Engineer: The target is an HTH cro/C1-type domain-containing protein from Bifidobacterium: MTNKQSMADRWIGATVSRLLKEDGYKYSDMARRMRMPYSTFSAKRHGRSPFSFPEIYAICLITGRDPAEFVPPKSHLRLLPKHPGK

The starting antibody Fv, numbered sequentially along each chain, is: VH: QVQLVQSGAEVKETGESLNISCKVSGNLKNLPIISWVRQMPGNGLEWMGRIIALDGEINYRPSFQGHVTISADKSTSTAYLQWRSLKASDTAMYYCARDRVVFAGSYALIVGLEIWGQGTMVTVSS VL: EIVMTQSPLTLPVTPGAPASISCRSSQSLVDSDGDTLLDWYLQKPGQSPQLLIYLASNRASGVPDRFSGSGSGTDFTLKISRVEAEDVGVYYCMQSLEGGDFGQGTRLEIK

Predicted complex (target, then binder):
């Protein structure tokens, strides 16, 4: 059984990472505010585990960022074609 | 580093209007949760209210509701405290402060005032 | 509105000695998830207040470990293990469970 990263989870994790860096937050400080272990926060930032919507909204309240900035592009939410070229 | 920079000292007369500001400076282009705190001369601290600019929610201490207006402009990362008609009893130092937020499972929890502006002294003569 | 009562109101301390400040609330500050919404602040002479302790016992960033907070429910204590000259100022507790209410303050003085 292989673990698979969702395209959306990777995009959201990368977006959190980029926006926190732009806003001057250390990842360790944000993990403390999120009251989660650093390793758990790191897994979420890298898309190995999903952020929940309440977690994203808490990040928005902390940073002042709009939740819309964390909505992935439609290309990251689409299912693969039902009939891939055989 | 985030800083809160408040507008300068004000000397006013009873009945005049006033709007003081609190700008979040640094590389942020957003407005976090901001509280206002009053300190009357020779007295302690008094929380007045907060604005959650993200969703437009404003929480007033009941004794201040209707007497001041708290507002914000997200595009300029600025919070405001406004009086329509000043009273001599409004003479005080006014601080803005960023509320600290932590995650509490399924919601965010406000847990103190972590970063403070330098204060705005308001003097109201009768 | 929650009444916050501090004691003592003035606390003279010999340098290097421990100090303890009490804060009592008119109702429990424990929320439904078990978090205790009590903060401590220091206002040094001529300065803005600064956060020392949040959630009853968590030190804010940059606060020396000689400061500690304890208590739950309605009785809270701020302790300074060894008072330094830079610790002079007024200490406030504040409840953050419902809006906010400060205690009346405790002025710490070096004697």
């Amino acid at each position: 059984m292989t673990n698979k990263q969702s395209m959306a989870d990777r995009w959201i994790g990368a977006t959190v990472s980029r926006l926190l860096k732009e806003d001057g937050y250390k990842y360790s400080d944000m993990a403390r505010r999120m009251r989660m272990p650093y390793s758990t926060f790191s897994a979420k930032r890298h898309g190995r585990s999903p952020f929940s919507f309440p977690e994203i909204y808490a990040i928005c309240l902390i940073t002042g960022r709009d939740p819309a900035e964390f909505v992935p592009p439609k290309s990251h939410l689409r299912l693969l074609p039902k009939h891939p070229g055989k | 580093q985030v800083q809160l920079v408040q507008s300068g000292a004000e000397v006013k007369e009873t009945g005049e209007s006033l709007n003081i500001s609190c700008k979040v400076s640094g590389n942020l282009k957003n407005l976090p949760i901001i509280s206002w705190v009053r300190q009357m001369p020779g007295n302690g601290l008094e929380w007045m209210g907060r604005i959650i600019a993200l969703d437009g929610e404003i929480n007033y201490r009941p004794s201040f509701q209707g007497h001041v207006t708290i507002s914000a402009d997200k595009s300029t990362s600025t919070a405001y405290l406004q009086w329509r008609s000043l009273k001599a009893s409004d003479t005080a130092m006014y601080y803005c402060a960023r509320d600290r937020v932590v995650f509490a499972g399924s919601y965010a929890l406000i847990v103190g005032l972590e970063i403070w502006g330098q204060g705005t002294m308001v003097t109201v003569s009768s | 509105e929650i009444v916050m009562t501090q004691s003592p109101l003035t606390l003279p301390v010999t340098p290097g000695a421990p100090a303890s400040i009490s804060c009592r609330s008119s109702q429990s500050l424990v929320d439904s998830d078990g978090d205790t919404l009590l903060d401590w602040y220091l206002q040094k002479p001529g300065q803005s207040p600064q956060l020392l302790i949040y959630l009853a016992s968590n030190r804010a960033s940059g606060v020396p470990d000689r400061f500690s907070g304890s208590g739950s429910g309605t009785d809270f204590t701020l302790k300074i293990s060894r008072v330094e000259a830079e610790d002079v100022g007024v200490y406030y507790c504040m409840q953050s469970l419902e809006g906010g209410d400060f205690g009346q303050g405790t002025r710490l003085e070096i004697k």

Where do they meet?

Analyst: At a mostly helical site. Target M34, P54, Y57, A58, L61 and I62 offer a nonpolar surface, bordered by D23, R33 and R35. All structures and outcomes here are unverified predictions from a model, not measurements.

Engineer: Is heavy L28K + D55E beneficial, detrimental or neutral?

Analyst: Strongly beneficial, by prediction. In CDR-H1, K28 keeps leucine's packing against target D23 and adds a salt bridge. In CDR-H2, D55 only grazes target Y57, whereas the longer glutamate hydrogen-bonds to it and packs against Y57 and L61. Both mutations enter the current lead.

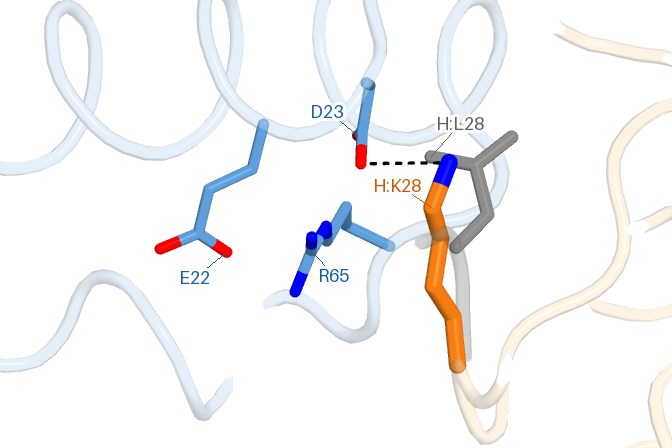
Heavy L28K near target E22, D23 and R65, with the old side chain gray, the new orange and target residues blue. Only one of the repeated predictions is pictured each time, with dashes for its possible hydrogen bonds; only those that persist from model to model count as bonds in the text.

Engineer: With heavy N30D + I33V + F103P, would binding stay the same?

Analyst: No, it is predicted to fall sharply, with no reliable pose. In the current lead, heavy N30 contacts target G64 to D66, and heavy I33 brushes L61. F103, in CDR-H3, lies against target M34, P54, E55 and A58 and hydrogen-bonds to R33, backbone to backbone. Proline cannot donate such a bond, which may contribute.

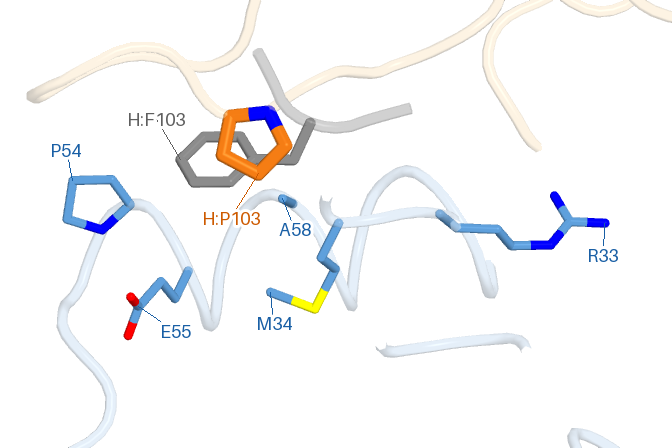
Heavy F103P with target R33, M34, P54, E55 and A58.

Engineer: Is binding lower or higher after heavy E55D + light D35L?

Analyst: Lower, the model says. The shorter aspartate gives up the hydrogen bond to target Y57, and light L35, in CDR-L1, trades a salt bridge with target R35 for packing alone. Either loss could matter.

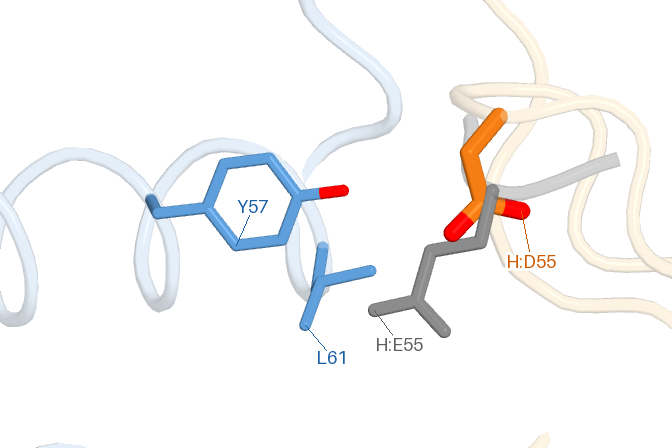
Heavy E55D with target Y57 and L61.

Engineer: Should heavy V101F + light D35L be avoided?

Analyst: Yes, predicted binding drops steeply. Heavy V101 rests on target I62, and phenylalanine also reaches L61, but the light chain again loses its bridge to target R35. More nonpolar contact apparently does not compensate.

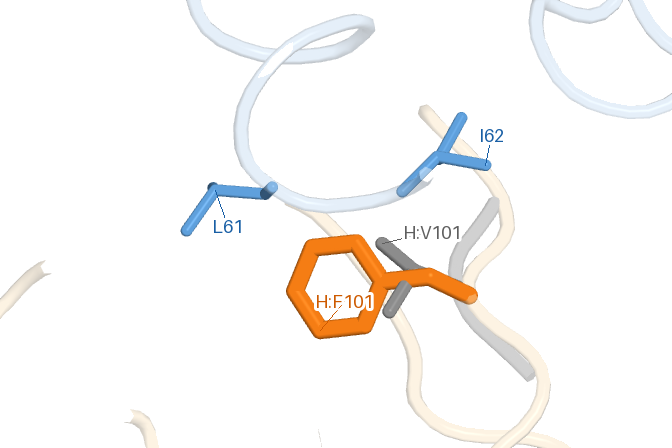
Heavy V101F with target L61 and I62.

Engineer: Consider heavy I33R + R100Y + F103Q. Does it raise, lower or preserve binding?

Analyst: It greatly lowers predicted binding, and no pose is dependable. It removes heavy R100's salt bridge to target D29, puts a charge near target L61 and makes heavy 103 polar. The last two plausibly suit a nonpolar surface poorly.

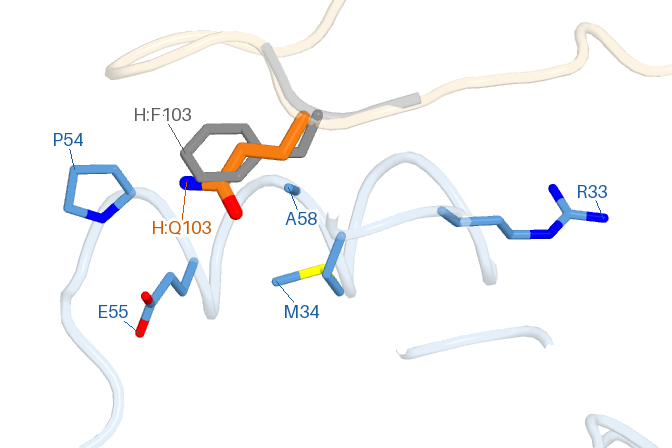
Heavy F103Q with target R33, M34, P54, E55 and A58.

Engineer: How would you label heavy L54R + V102A?

Analyst: Highly detrimental in the model, which cannot place the antibody with confidence. Heavy L54 nestles against target Y57, C60, L61 and P67, probably a poor home for a charge. Alanine also offers target R35 less surface than heavy V102 does.

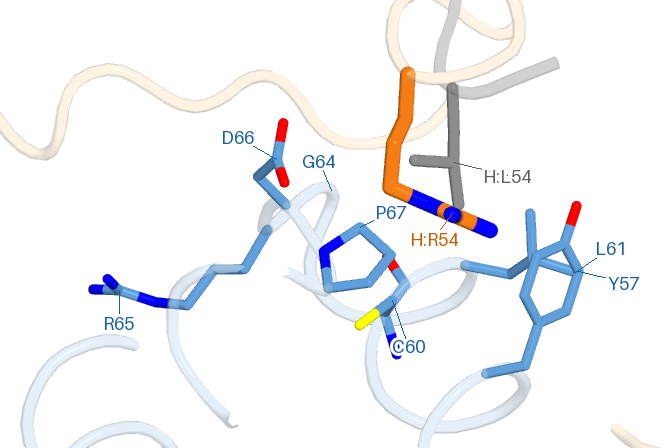
Heavy L54R with target Y57, C60, L61 and G64 through P67.

Engineer: If heavy N30Y + R98L were the only difference, would binding hold?

Analyst: No, it is expected to decrease. Tyrosine keeps N30's packing on target G64 and R65 but loses its hydrogen bond to the D66 backbone. In CDR-H3, R98 hydrogen-bonds to target Y25, while leucine finds no lasting contact. Those lost bonds may outweigh relieving repulsion from target R33.

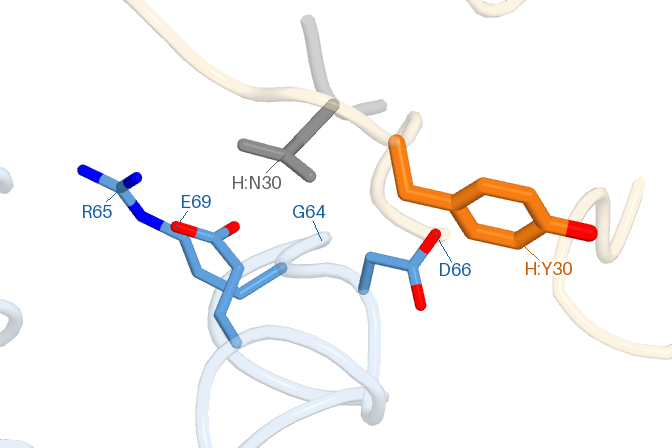
Heavy N30Y with target G64, R65, D66 and E69.

Engineer: Which way does binding move after heavy R100L + F103M?

Analyst: Higher, by prediction. Leucine gives up the bridge to target D29 but removes a positive charge beside target R33. Flexible methionine keeps phenylalanine's contacts, and a backbone hydrogen bond to target R35 forms. Either could explain the gain, and the current lead takes both.

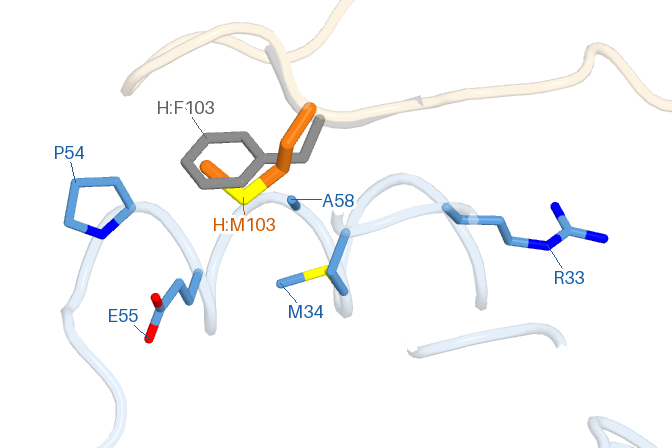
Heavy F103M with target R33, M34, P54, E55 and A58.

Engineer: Is heavy E57K + A108P + V111L something to avoid?

Analyst: Yes, modelled binding drops. In CDR-H3, A108 skims target L61, while proline packs against A58 and L61. Heavy 57 and 111 have no stable target contact before or after. Heavy E55 and S106 lose some packing, but the contacts leave the cause unclear.

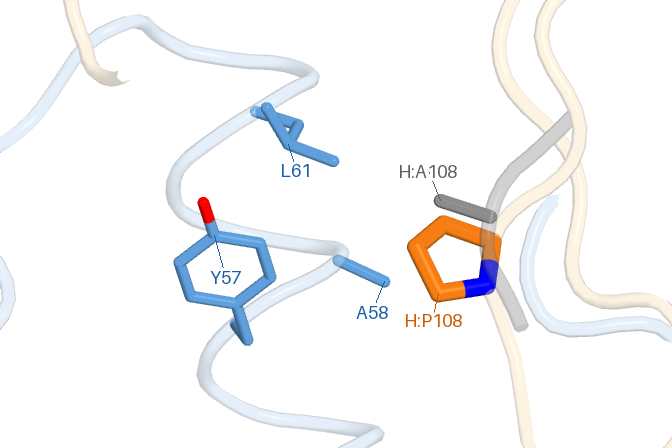
Heavy A108P with target Y57, A58 and L61.

Engineer: Take heavy N30R + A108P. What does it do to binding?

Analyst: It roughly preserves predicted binding. Arginine retains asparagine's contacts with target T63, G64 and R65 and adds a salt bridge to D23, though R65's like charge may offset that. Proline packs as before, and heavy E55 and S106 again lose packing. The current lead stays.

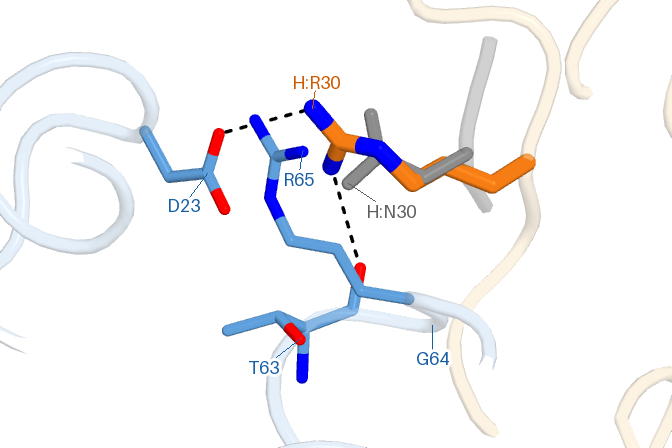
Heavy N30R with target D23, T63, G64 and R65.

Engineer: What label fits heavy N30R + A104G + A108P?

Analyst: Beneficial, as computed. R30 again bridges to target D23, and P108 now covers target Y57 as well as A58 and L61. Only A104G separates this candidate from the previous one, so it tips the balance in this setting. Both alanine and glycine hardly touch target R35; perhaps glycine lets CDR-H3 settle better. All three join the current lead.

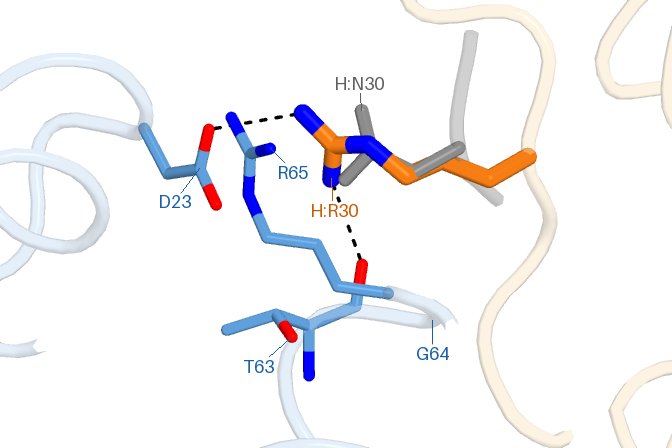
Heavy N30R with target D23, T63, G64 and R65.

Engineer: Would heavy P32R + light D35G leave binding unchanged?

Analyst: No, the model has it decreasing greatly. Heavy P32 grazes target L61 and I62, while arginine hydrogen-bonds to Y25 and the I62 backbone. However, heavy R98 loses its own bond to Y25, and glycine abandons the bridge to target R35. These losses seem to dominate.

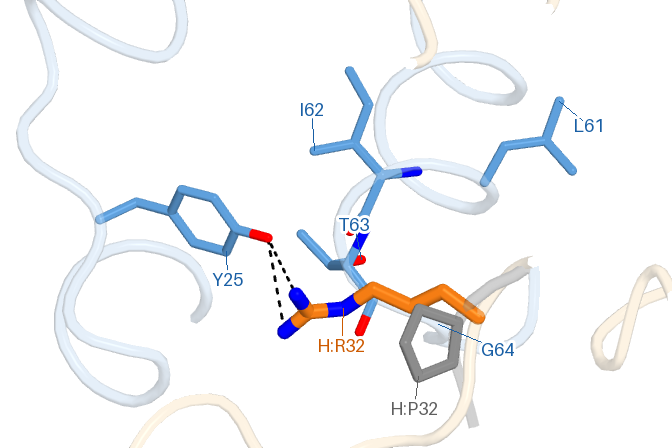
Heavy P32R with target Y25 and L61 through G64.

Engineer: Is binding lower or higher with heavy L31F + E114D?

Analyst: Lower, in the prediction. Either residue at heavy 31 only brushes the target around G64. In CDR-H3, E114 forms a salt bridge with target R33 that aspartate seems too short to keep. Heavy R30 and R98 also lose hydrogen bonds.

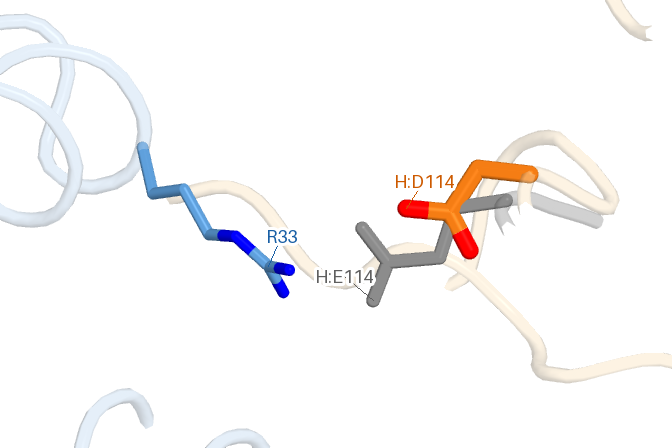
Heavy E114D with target R33.

Engineer: Should heavy I52V + P108S + light L55A be avoided?

Analyst: Yes, expected binding drops substantially. Heavy 52 stays marginal to target L61. Serine loses proline's packing on target Y57, A58 and L61, and in CDR-L2, alanine loses leucine's contact with target R35. Smaller side chains probably leave both patches less covered.

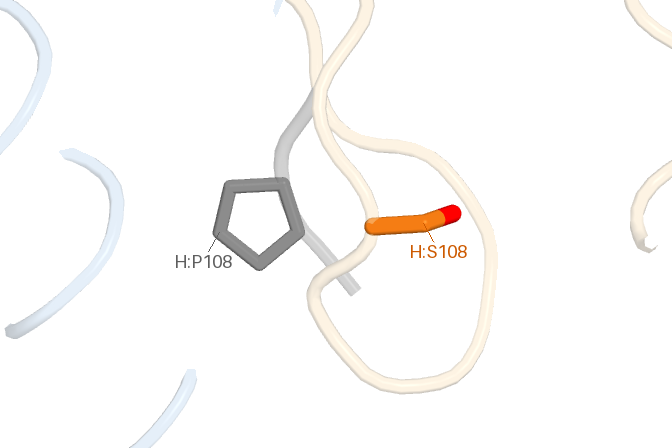
Heavy P108S, with no target residue near enough to draw.

Engineer: Consider heavy L54Q + light D35Y. Does it raise, lower or preserve binding?

Analyst: It lowers predicted binding by a wide margin. Glutamine hydrogen-bonds to the backbone of target C60 and R65 but gives up leucine's packing on Y57 and C60. Tyrosine scarcely meets target R35, so that salt bridge disappears too.

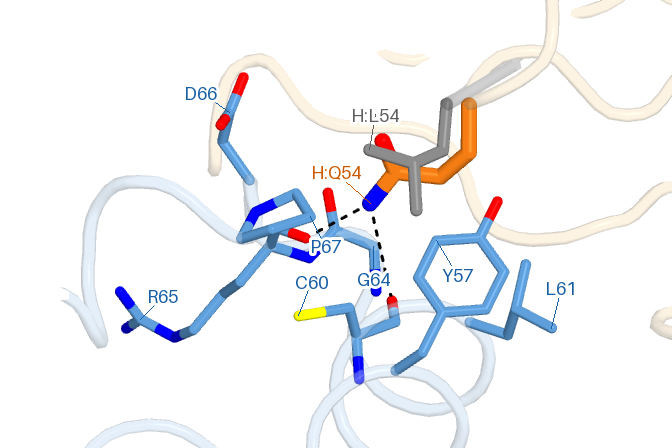
Heavy L54Q with target Y57, C60, L61 and G64 through P67.

Engineer: Is heavy P32G + light T36S beneficial, detrimental or neutral?

Analyst: About neutral, by prediction. Both proline and glycine only skim target L61, and light 36 has no persistent contact either way, so probably little is at stake. The current lead stays.

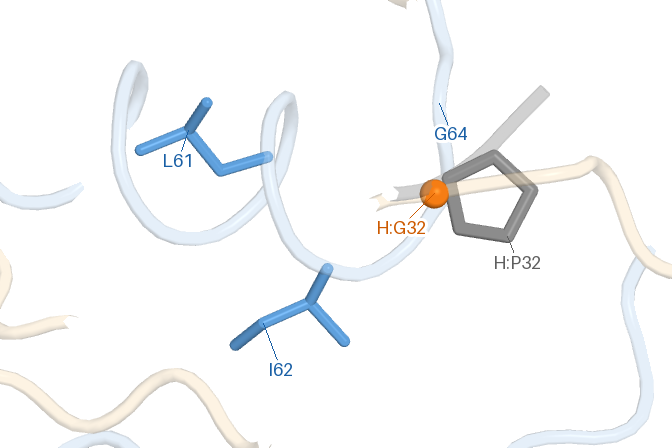
Heavy P32G with target L61, I62 and G64.

Engineer: Which design comes out best?

Analyst: The one with heavy L28K + N30R + D55E + R100L + F103M + A104G + A108P, predicted to bind far better than the start, with a confidently modelled interface: VH: QVQLVQSGAEVKETGESLNISCKVSGNKKRLPIISWVRQMPGNGLEWMGRIIALEGEINYRPSFQGHVTISADKSTSTAYLQWRSLKASDTAMYYCARDLVVMGGSYPLIVGLEIWGQGTMVTVSS VL: EIVMTQSPLTLPVTPGAPASISCRSSQSLVDSDGDTLLDWYLQKPGQSPQLLIYLASNRASGVPDRFSGSGSGTDFTLKISRVEAEDVGVYYCMQSLEGGDFGQGTRLEIK

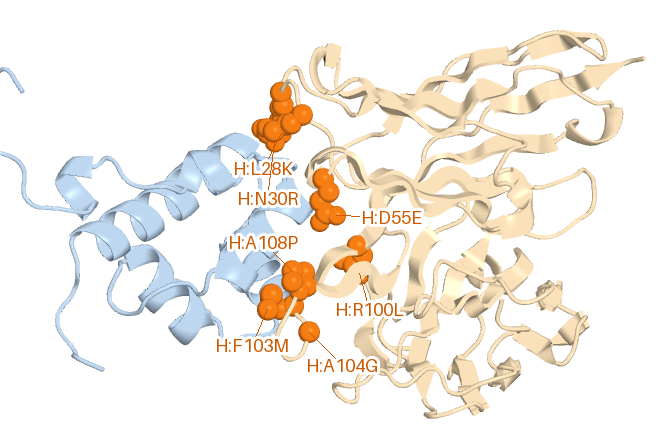
The final complex, target pale blue and antibody pale orange, with side chains that differ from the start as orange spheres.

Engineer: What does this target want from a binder?

Analyst: The predictions favor nonpolar side chains at heavy L54, V101, M103 and P108 over the surface around target Y57, A58 and L61, with heavy 103's backbone bonding to target R33 and glycine next door at heavy 104. Around that core, they favor acids that reach the target's arginines: heavy E114 for R33 and light D35 for R35, supported by packing from heavy V102 and light L55. Heavy E55 and R98 hydrogen-bond to target Y57 and Y25, and a positive CDR-H1 side chain meets target D23.

They argue against polar or charged residues at heavy 54, proline or glutamine at heavy 103, shorter acids at heavy 55 and 114, and replacing light D35. Those mutations all come alongside others, so each one's share of the blame is an inference.